The target is a RICIN domain-containing protein from Streptomycetaceae.

Target sequence: MLKTGKIALAFAAGLLASAFAATAPTASAAPAADFAVVKSVEYGSYLHPEPDRSVVLGDPHEWVFTRTPSGAYMIRTSNLPGAPCLTSEGDGQPVVVAVCRRPGVGGQYWRLTHTDPDQSNPVLIESADYPDEVLEAHGTGTMVTLESKTNHTDQQWEVSGPEED

Starting binder: MESFEEELYKLFENSAEQLKRFKGNPAASRQITKEFFKQSAALAKRYGVPPGSPLLRELQRELFEFRKRNQ

The two are predicted to dock like this:
Amino acid sequence: MLKTGKIALAFAAGLLASAFAATAPTASAAPAADFAVVKSVEYGSYLHPEPDRSVVLGDPHEWVFTRTPSGAYMIRTSNLPGAPCLTSEGDGQPVVVAVCRRPGVGGQYWRLTHTDPDQSNPVLIESADYPDEVLEAHGTGTMVTLESKTNHTDQQWEVSGPEED
Amino acid sequence: MESFEEELYKLFENSAEQLKRFKGNPAASRQITKEFFKQSAALAKRYGVPPGSPLLRELQRELFEFRKRNQ
Repeated sequence: MLKTGKIALAFAAGLLASAFAATAPTASAAPAADFAVVKSVEYGSYLHPEPDRSVVLGDPHEWVFTRTPSGAYMIRTSNLPGAPCLTSEGDGQPVVVAVCRRPGVGGQYWRLTHTDPDQSNPVLIESADYPDEVLEAHGTGTMVTLESKTNHTDQQWEVSGPEED
Repeated sequence: MESFEEELYKLFENSAEQLKRFKGNPAASRQITKEFFKQSAALAKRYGVPPGSPLLRELQRELFEFRKRNQ
């Protein structure tokens, strides 16, 4: 019999016991977070932050939407160190993720604007800091940029929670 | 026979040339960079290059840097 046991017992005994012993951090009291994936209507792929801080169309990523009193959002990553913010660097520039800054320091505040008043999606994702500038997609695997509003489907997004309903 | 990389560099060089031609015209410069993004993504799809190609992203970034220097 050559079913030589792999080291599953060492993996299971050490890791499982310590992790399962409820030492895992619990955010059980956290209020309902505004987690959402952001899907391009034109391309069907998702707003996705890369480890090099670029923002592309790619696989789903759960962004953390934090609403401000003005109704604009800060939009933070959920899986990068420091949870950086979605950031515009100016008209026609690629968006990036960067260290979140205080209000009034530009480029990190976004408004969701309905394209159809009778529906919650799709939306434009408008910069609160660069008037009439919105996120625009250019193809799966490419960088997303800030562009003048045209209301074409490459500027339309479906923002939805990971568990619809 | 040309490769994806050779055609991508040709697209980049053409776009950079157009940016120089339209120096001082921000609307044209934005349109030129948008066309490069769309054309380069379409090229990658035609060649079967996976999404997220590092070369594609690098040249898209380089064109924006060129636009900034050329303005």

All structures and binding outcomes here are computed predictions, and none has been measured in an experiment.

The first design swaps R to H at position 67, in binder helix 3, and is predicted to destabilize the complex. R67 hydrogen-bonds to the backbone of target G92. With histidine, the binder has no reliable placement, so its contacts cannot be read.

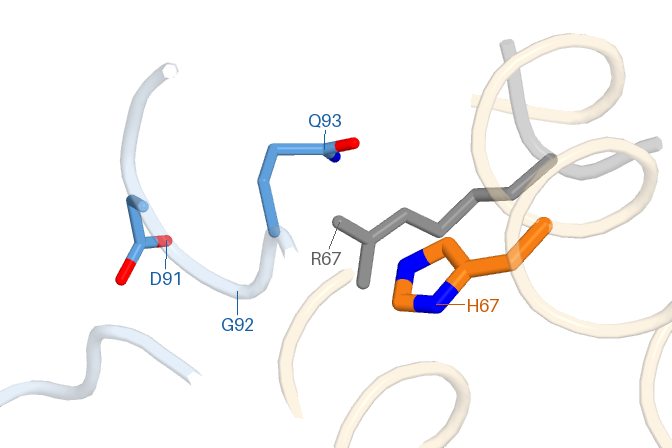
R to H at position 67 near target D91, G92 and Q93, with the old side chain gray, the new one orange and target residues blue. In every panel, a dashed line is a polar contact in that particular model; the discussion ignores those that don't recur across predictions.

Swapping R to I at position 67 leaves predicted stability about the same. Isoleucine makes no lasting target contact, so the bond to target G92 appears dispensable here. Elsewhere, binder L56 gains packing on target G141, and binder K38 loses its salt bridge to target D154. The starting binder remains the running best.

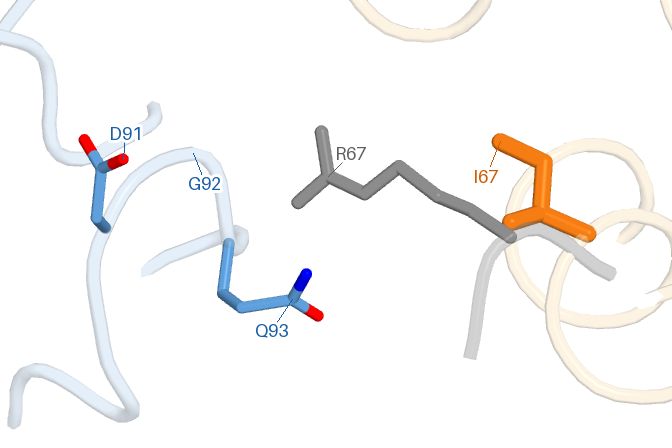
R to I at position 67, with target D91, G92 and Q93.

R to E at position 30, in helix 2, is predicted to destabilize the complex. R30 lies against target D91 and G92 and forms a salt bridge with D91. The glutamate design has no dependable pose, plausibly because like charges now repel.

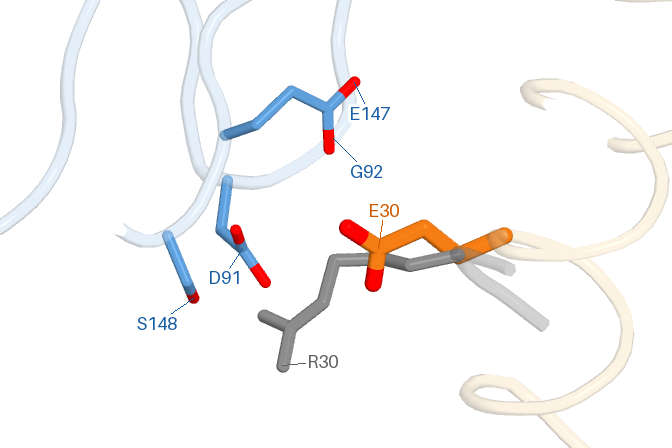
R to E at position 30, with target D91, G92 and E147.

F to L at position 37, in helix 2, is predicted to stabilize the complex greatly. Phenylalanine rests on target H138, M143 and T145, while leucine keeps only H138. A smaller hydrophobic side chain may let the helix settle more comfortably. L37 enters the running best.

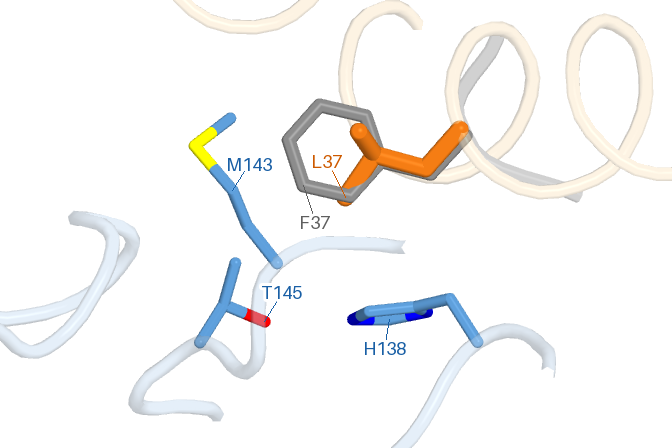
F to L at position 37, with target H138, M143 and T145.

With A to G at position 41, also in helix 2, the prediction is a large stabilization. Alanine grazes target H138 and T142, and glycine grazes T140 and T142. Binder R57 gains target V56, while binder F64 leaves target M143. Glycine usually costs helix stability, but here it may make room for the target loop. G41 is kept.

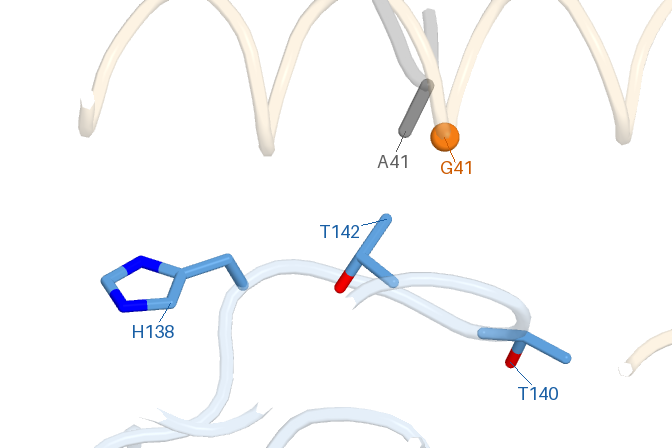
A to G at position 41, with target H138, T140 and T142.

R to H at position 67, now on the running best with L37 and G41, is predicted to destabilize the complex. The hydrogen bond to target G92 disappears without replacement, and binder F64 slips off target T145. Since isoleucine gave up that bond harmlessly, the disturbance at F64 may matter more.

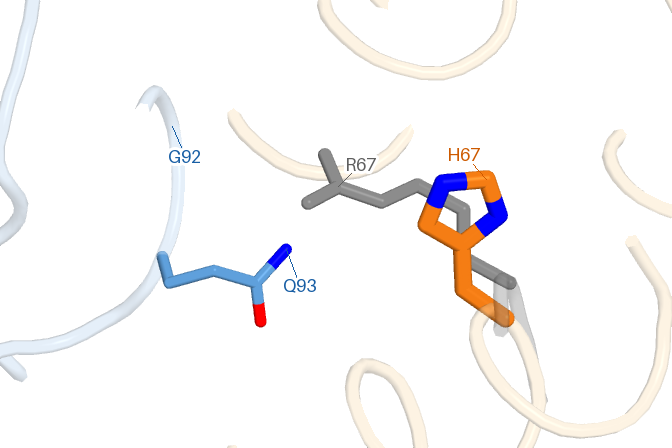
R to H at position 67, with target G92 and Q93.

The next design swaps R to Y at position 57, in helix 3, and the modelled complex is destabilized. Arginine packs against target E50 and V56 and forms salt bridges with E50 and D52. Tyrosine touches target V56 and M143 instead, while binder P51 and L56 lose target T140 and G141. The rigid ring may push the binder off that loop.

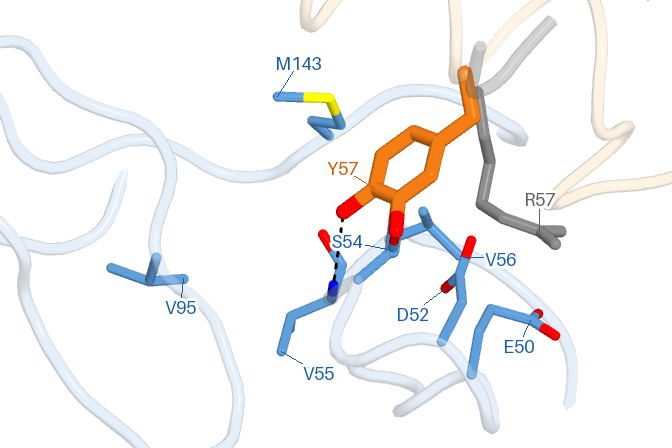
R to Y at position 57, with target E50, D52, V56 and M143.

Together, P to F at position 51, in the loop after helix 2, and F to W at position 64, in helix 3, are predicted to destabilize the complex severely. Proline sits on target G58 and T140, whereas F51 covers H48, V56, G58 and D59. W64 keeps phenylalanine's contacts with target P94 and T145, adds Q93 and M143, and hydrogen-bonds to the G92 backbone. These broader contacts do not explain the loss, and neither swap can be singled out.

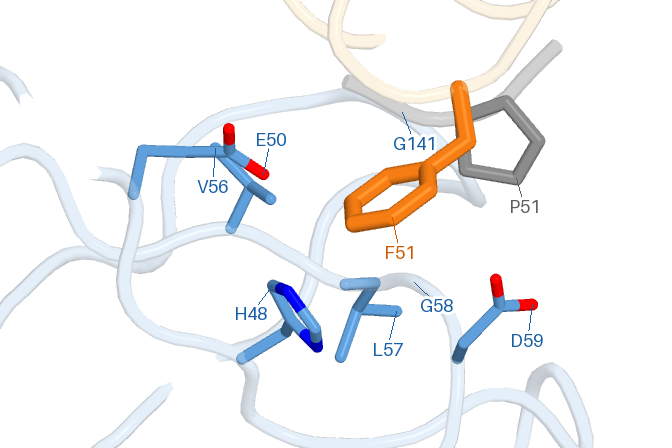
P to F at position 51, with target H48, V56, G58 and D59.

A predicted destabilization follows R to H at position 61, in helix 3. Arginine's salt bridge to target D52 gives way to packing on target M143, and binder R57 loses target V56. Histidine, shorter and mostly uncharged, is probably a poor partner for the aspartate.

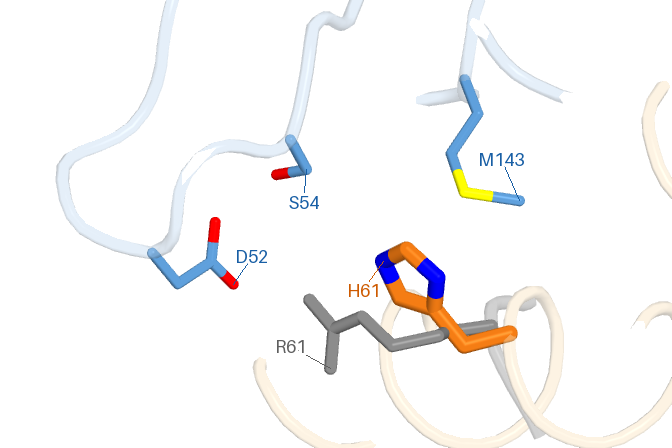
R to H at position 61, with target D52, S54 and M143.

Combining K to Y at position 34, in helix 2, with R to L at position 61 is predicted to destabilize the complex strongly. K34 pairs with target E136 and lies along H138 and E147, while R61 pairs with target D52. No trustworthy pose remains. Both swaps remove a positive charge facing an acidic residue, but their effects cannot be separated.

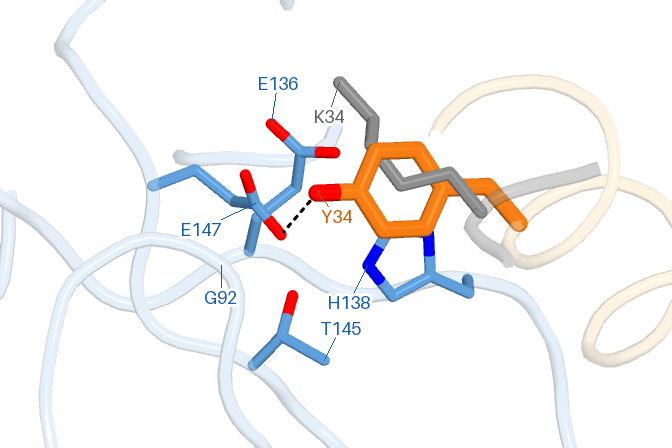
K to Y at position 34, with target E136, H138 and E147.

Q to I at position 60, in helix 3, together with R to H at position 61, brings a large predicted destabilization. Q60 lies against target T142 and M143 and hydrogen-bonds to the M143 backbone, which an isoleucine side chain cannot do. The binder's placement becomes uncertain. H61 alone is already unfavorable, and I60 probably adds to the cost.

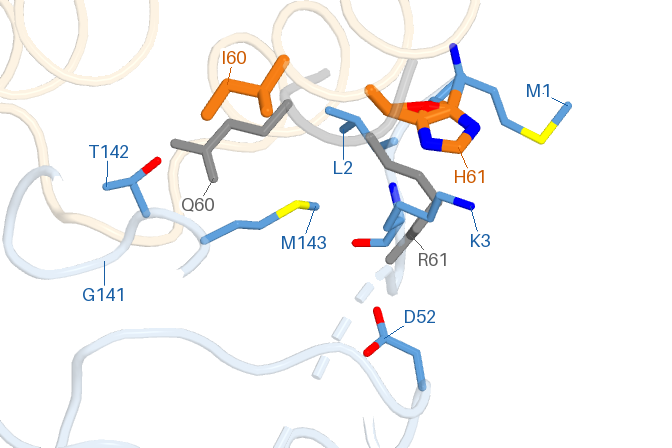
Q to I at position 60 and R to H at position 61, with target D52, T142 and M143.

G to T at position 41 is predicted to destabilize the complex. Where glycine only brushes the target loop, threonine hydrogen-bonds to T142. Neighboring contacts rearrange, with binder P51, L56 and R57 losing target T140, G141 and E50, respectively, despite gains elsewhere. As with alanine, a side chain here seems to crowd the fit.

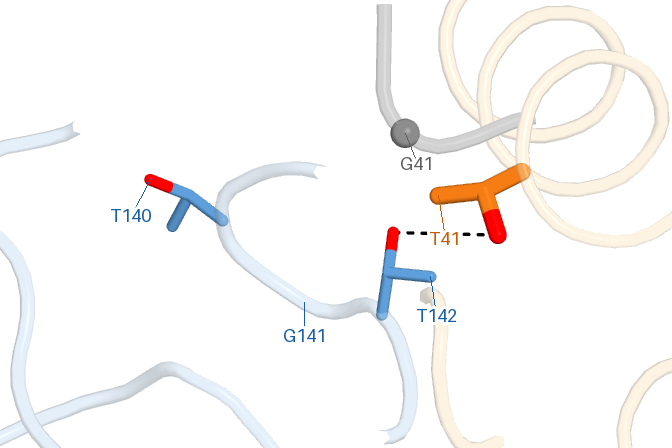
G to T at position 41, with target T140, G141 and T142.

When L is swapped to Q at position 37, the computed complex is destabilized. Glutamine retains the contact with target H138 and adds a hydrogen bond to the target M143 backbone, but binder K38 loses H138. The new bond may not repay the cost of shielding a polar group from water.

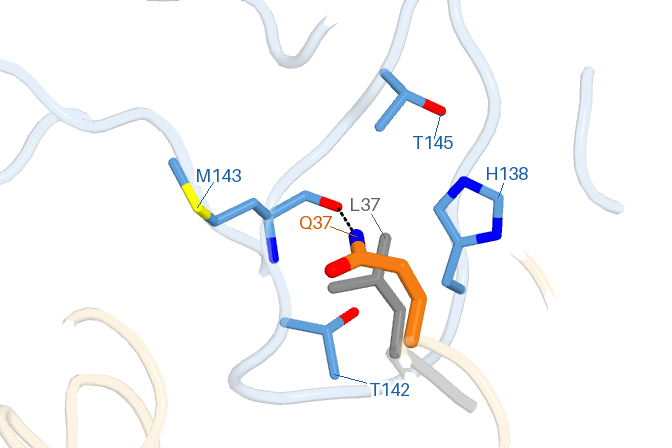
L to Q at position 37, with target H138, T142 and M143.

P to I at position 51 is predicted to destabilize the complex. Isoleucine keeps target G58 and T140 and adds G141, while binder R57 loses target V56 and binder F64 gains target M143. The contacts offer no clear explanation, though proline's rigidity may help shape the binder loop.

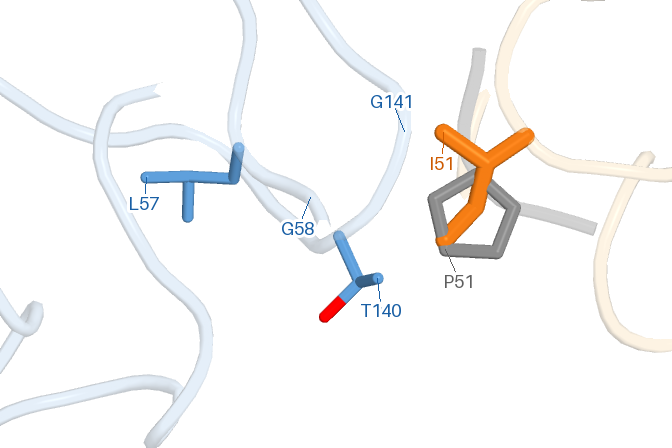
P to I at position 51, with target G58, T140 and G141.

R to L at position 57 and E to A at position 65, both in helix 3, are together predicted to stabilize the complex. Leucine gives up the salt bridges to target E50 and D52 but still packs against E50 and V56. Position 65 makes no persistent target contact before or after. Binder F64 gains target M143, and binder P51 loses target T140. Compact packing at 57 or alanine's helix preference could be responsible. Both swaps carry forward.

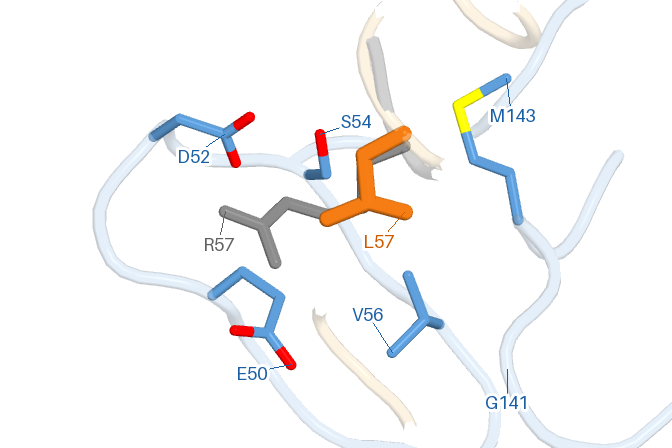
R to L at position 57, with target E50, D52, V56 and M143.

A design with R to Y at position 61 and R to N at position 67 is predicted to destabilize the complex sharply. Y61 stays on target M143 but loses the D52 salt bridge, and N67 loses the bond to target G92. Binder L57 also leaves target E50. The missing charge at 61 is a plausible cause, though neither swap is isolated.

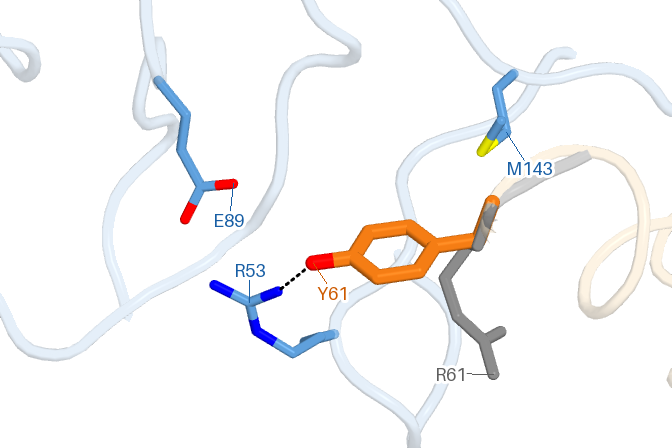
R to Y at position 61, with the old binder laid onto the new pose and target R53, E89 and M143 drawn.

For F to N at position 64, the prediction is a large destabilization. The ring spans target P94, M143 and T145. Asparagine keeps only P94 and hydrogen-bonds to target Q93, while binder L57 loses target E50. A small polar group probably cannot replace the ring's hydrophobic coverage.

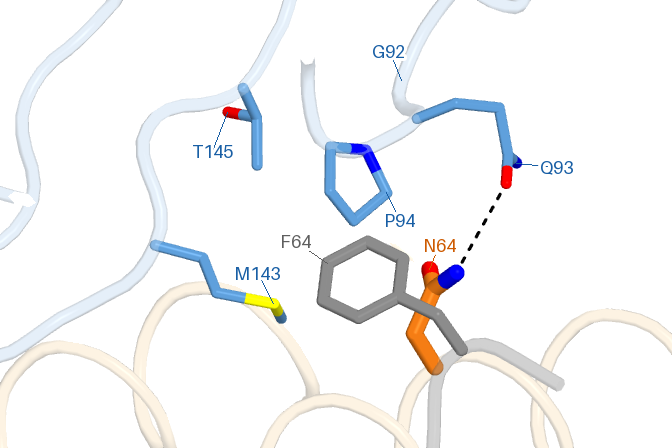
F to N at position 64, with target Q93, P94, M143 and T145.

R to K at position 61 is predicted to stabilize the complex. Lysine preserves both the salt bridge to target D52 and the packing on M143, while binder L57 shifts from target V56 to S54. The slimmer side chain may deliver the same charge with an easier fit. K61 joins the running best.

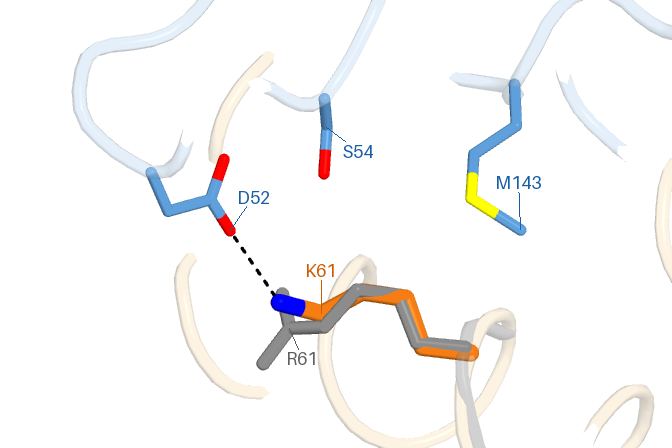
R to K at position 61, with target D52, S54 and M143.

K to R at position 38, in helix 2, has little effect on predicted stability. Lysine rests on target H138 and arginine only skims it, suggesting that this contact is not decisive. The running best keeps K38.

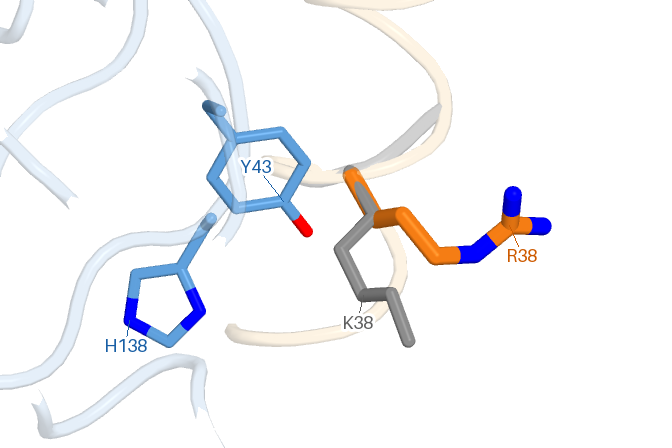
K to R at position 38, with target Y43 and H138.

The best design overall carries L37, G41, L57, K61 and A65. It has a confidently modelled interface and is predicted to form a far more stable complex than the starting binder.

Final binder: MESFEEELYKLFENSAEQLKRFKGNPAASRQITKEFLKQSGALAKRYGVPPGSPLLLELQKELFAFRKRNQ

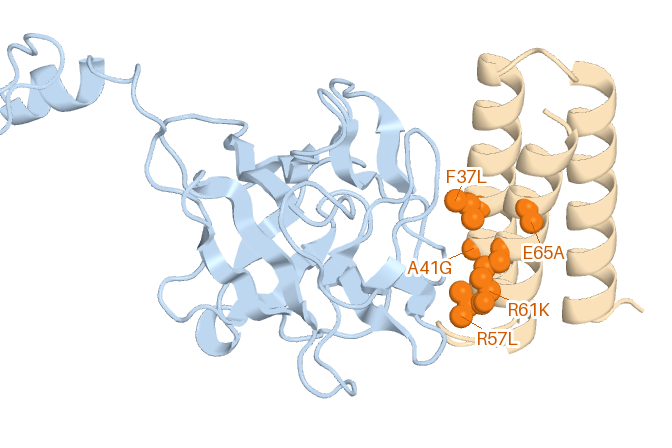
The whole final complex, with the target pale blue, the binder pale orange and side chains that differ from the start as orange spheres.

Against this target, the predictions favor a closely fitted hydrophobic core flanked by positive charges. Binder L37 meets target H138, F64 covers target P94, M143 and T145, and L56 rests on target G141. Binder L57, favored alongside A65, lies against target E50, S54 and M143. Glycine is preferred at binder position 41 and proline at 51.

Around this core, binder R30, K34 and K61 pair with target D91, E136 and D52, respectively, and binder Q60 bonds to the target M143 backbone. The evidence for K34 and Q60 comes only from paired swaps. Binder position 38 accepts either lysine or arginine, and position 67 tolerates isoleucine in the starting binder but not histidine.

The predictions disfavor a negative charge at binder position 30, loss of the positive charge at 61, added bulk at 41, aromatic rings at 37 or 57, and polar replacements at 37 or 64. Extra contacts or hydrogen bonds alone are no guarantee of a more stable predicted complex.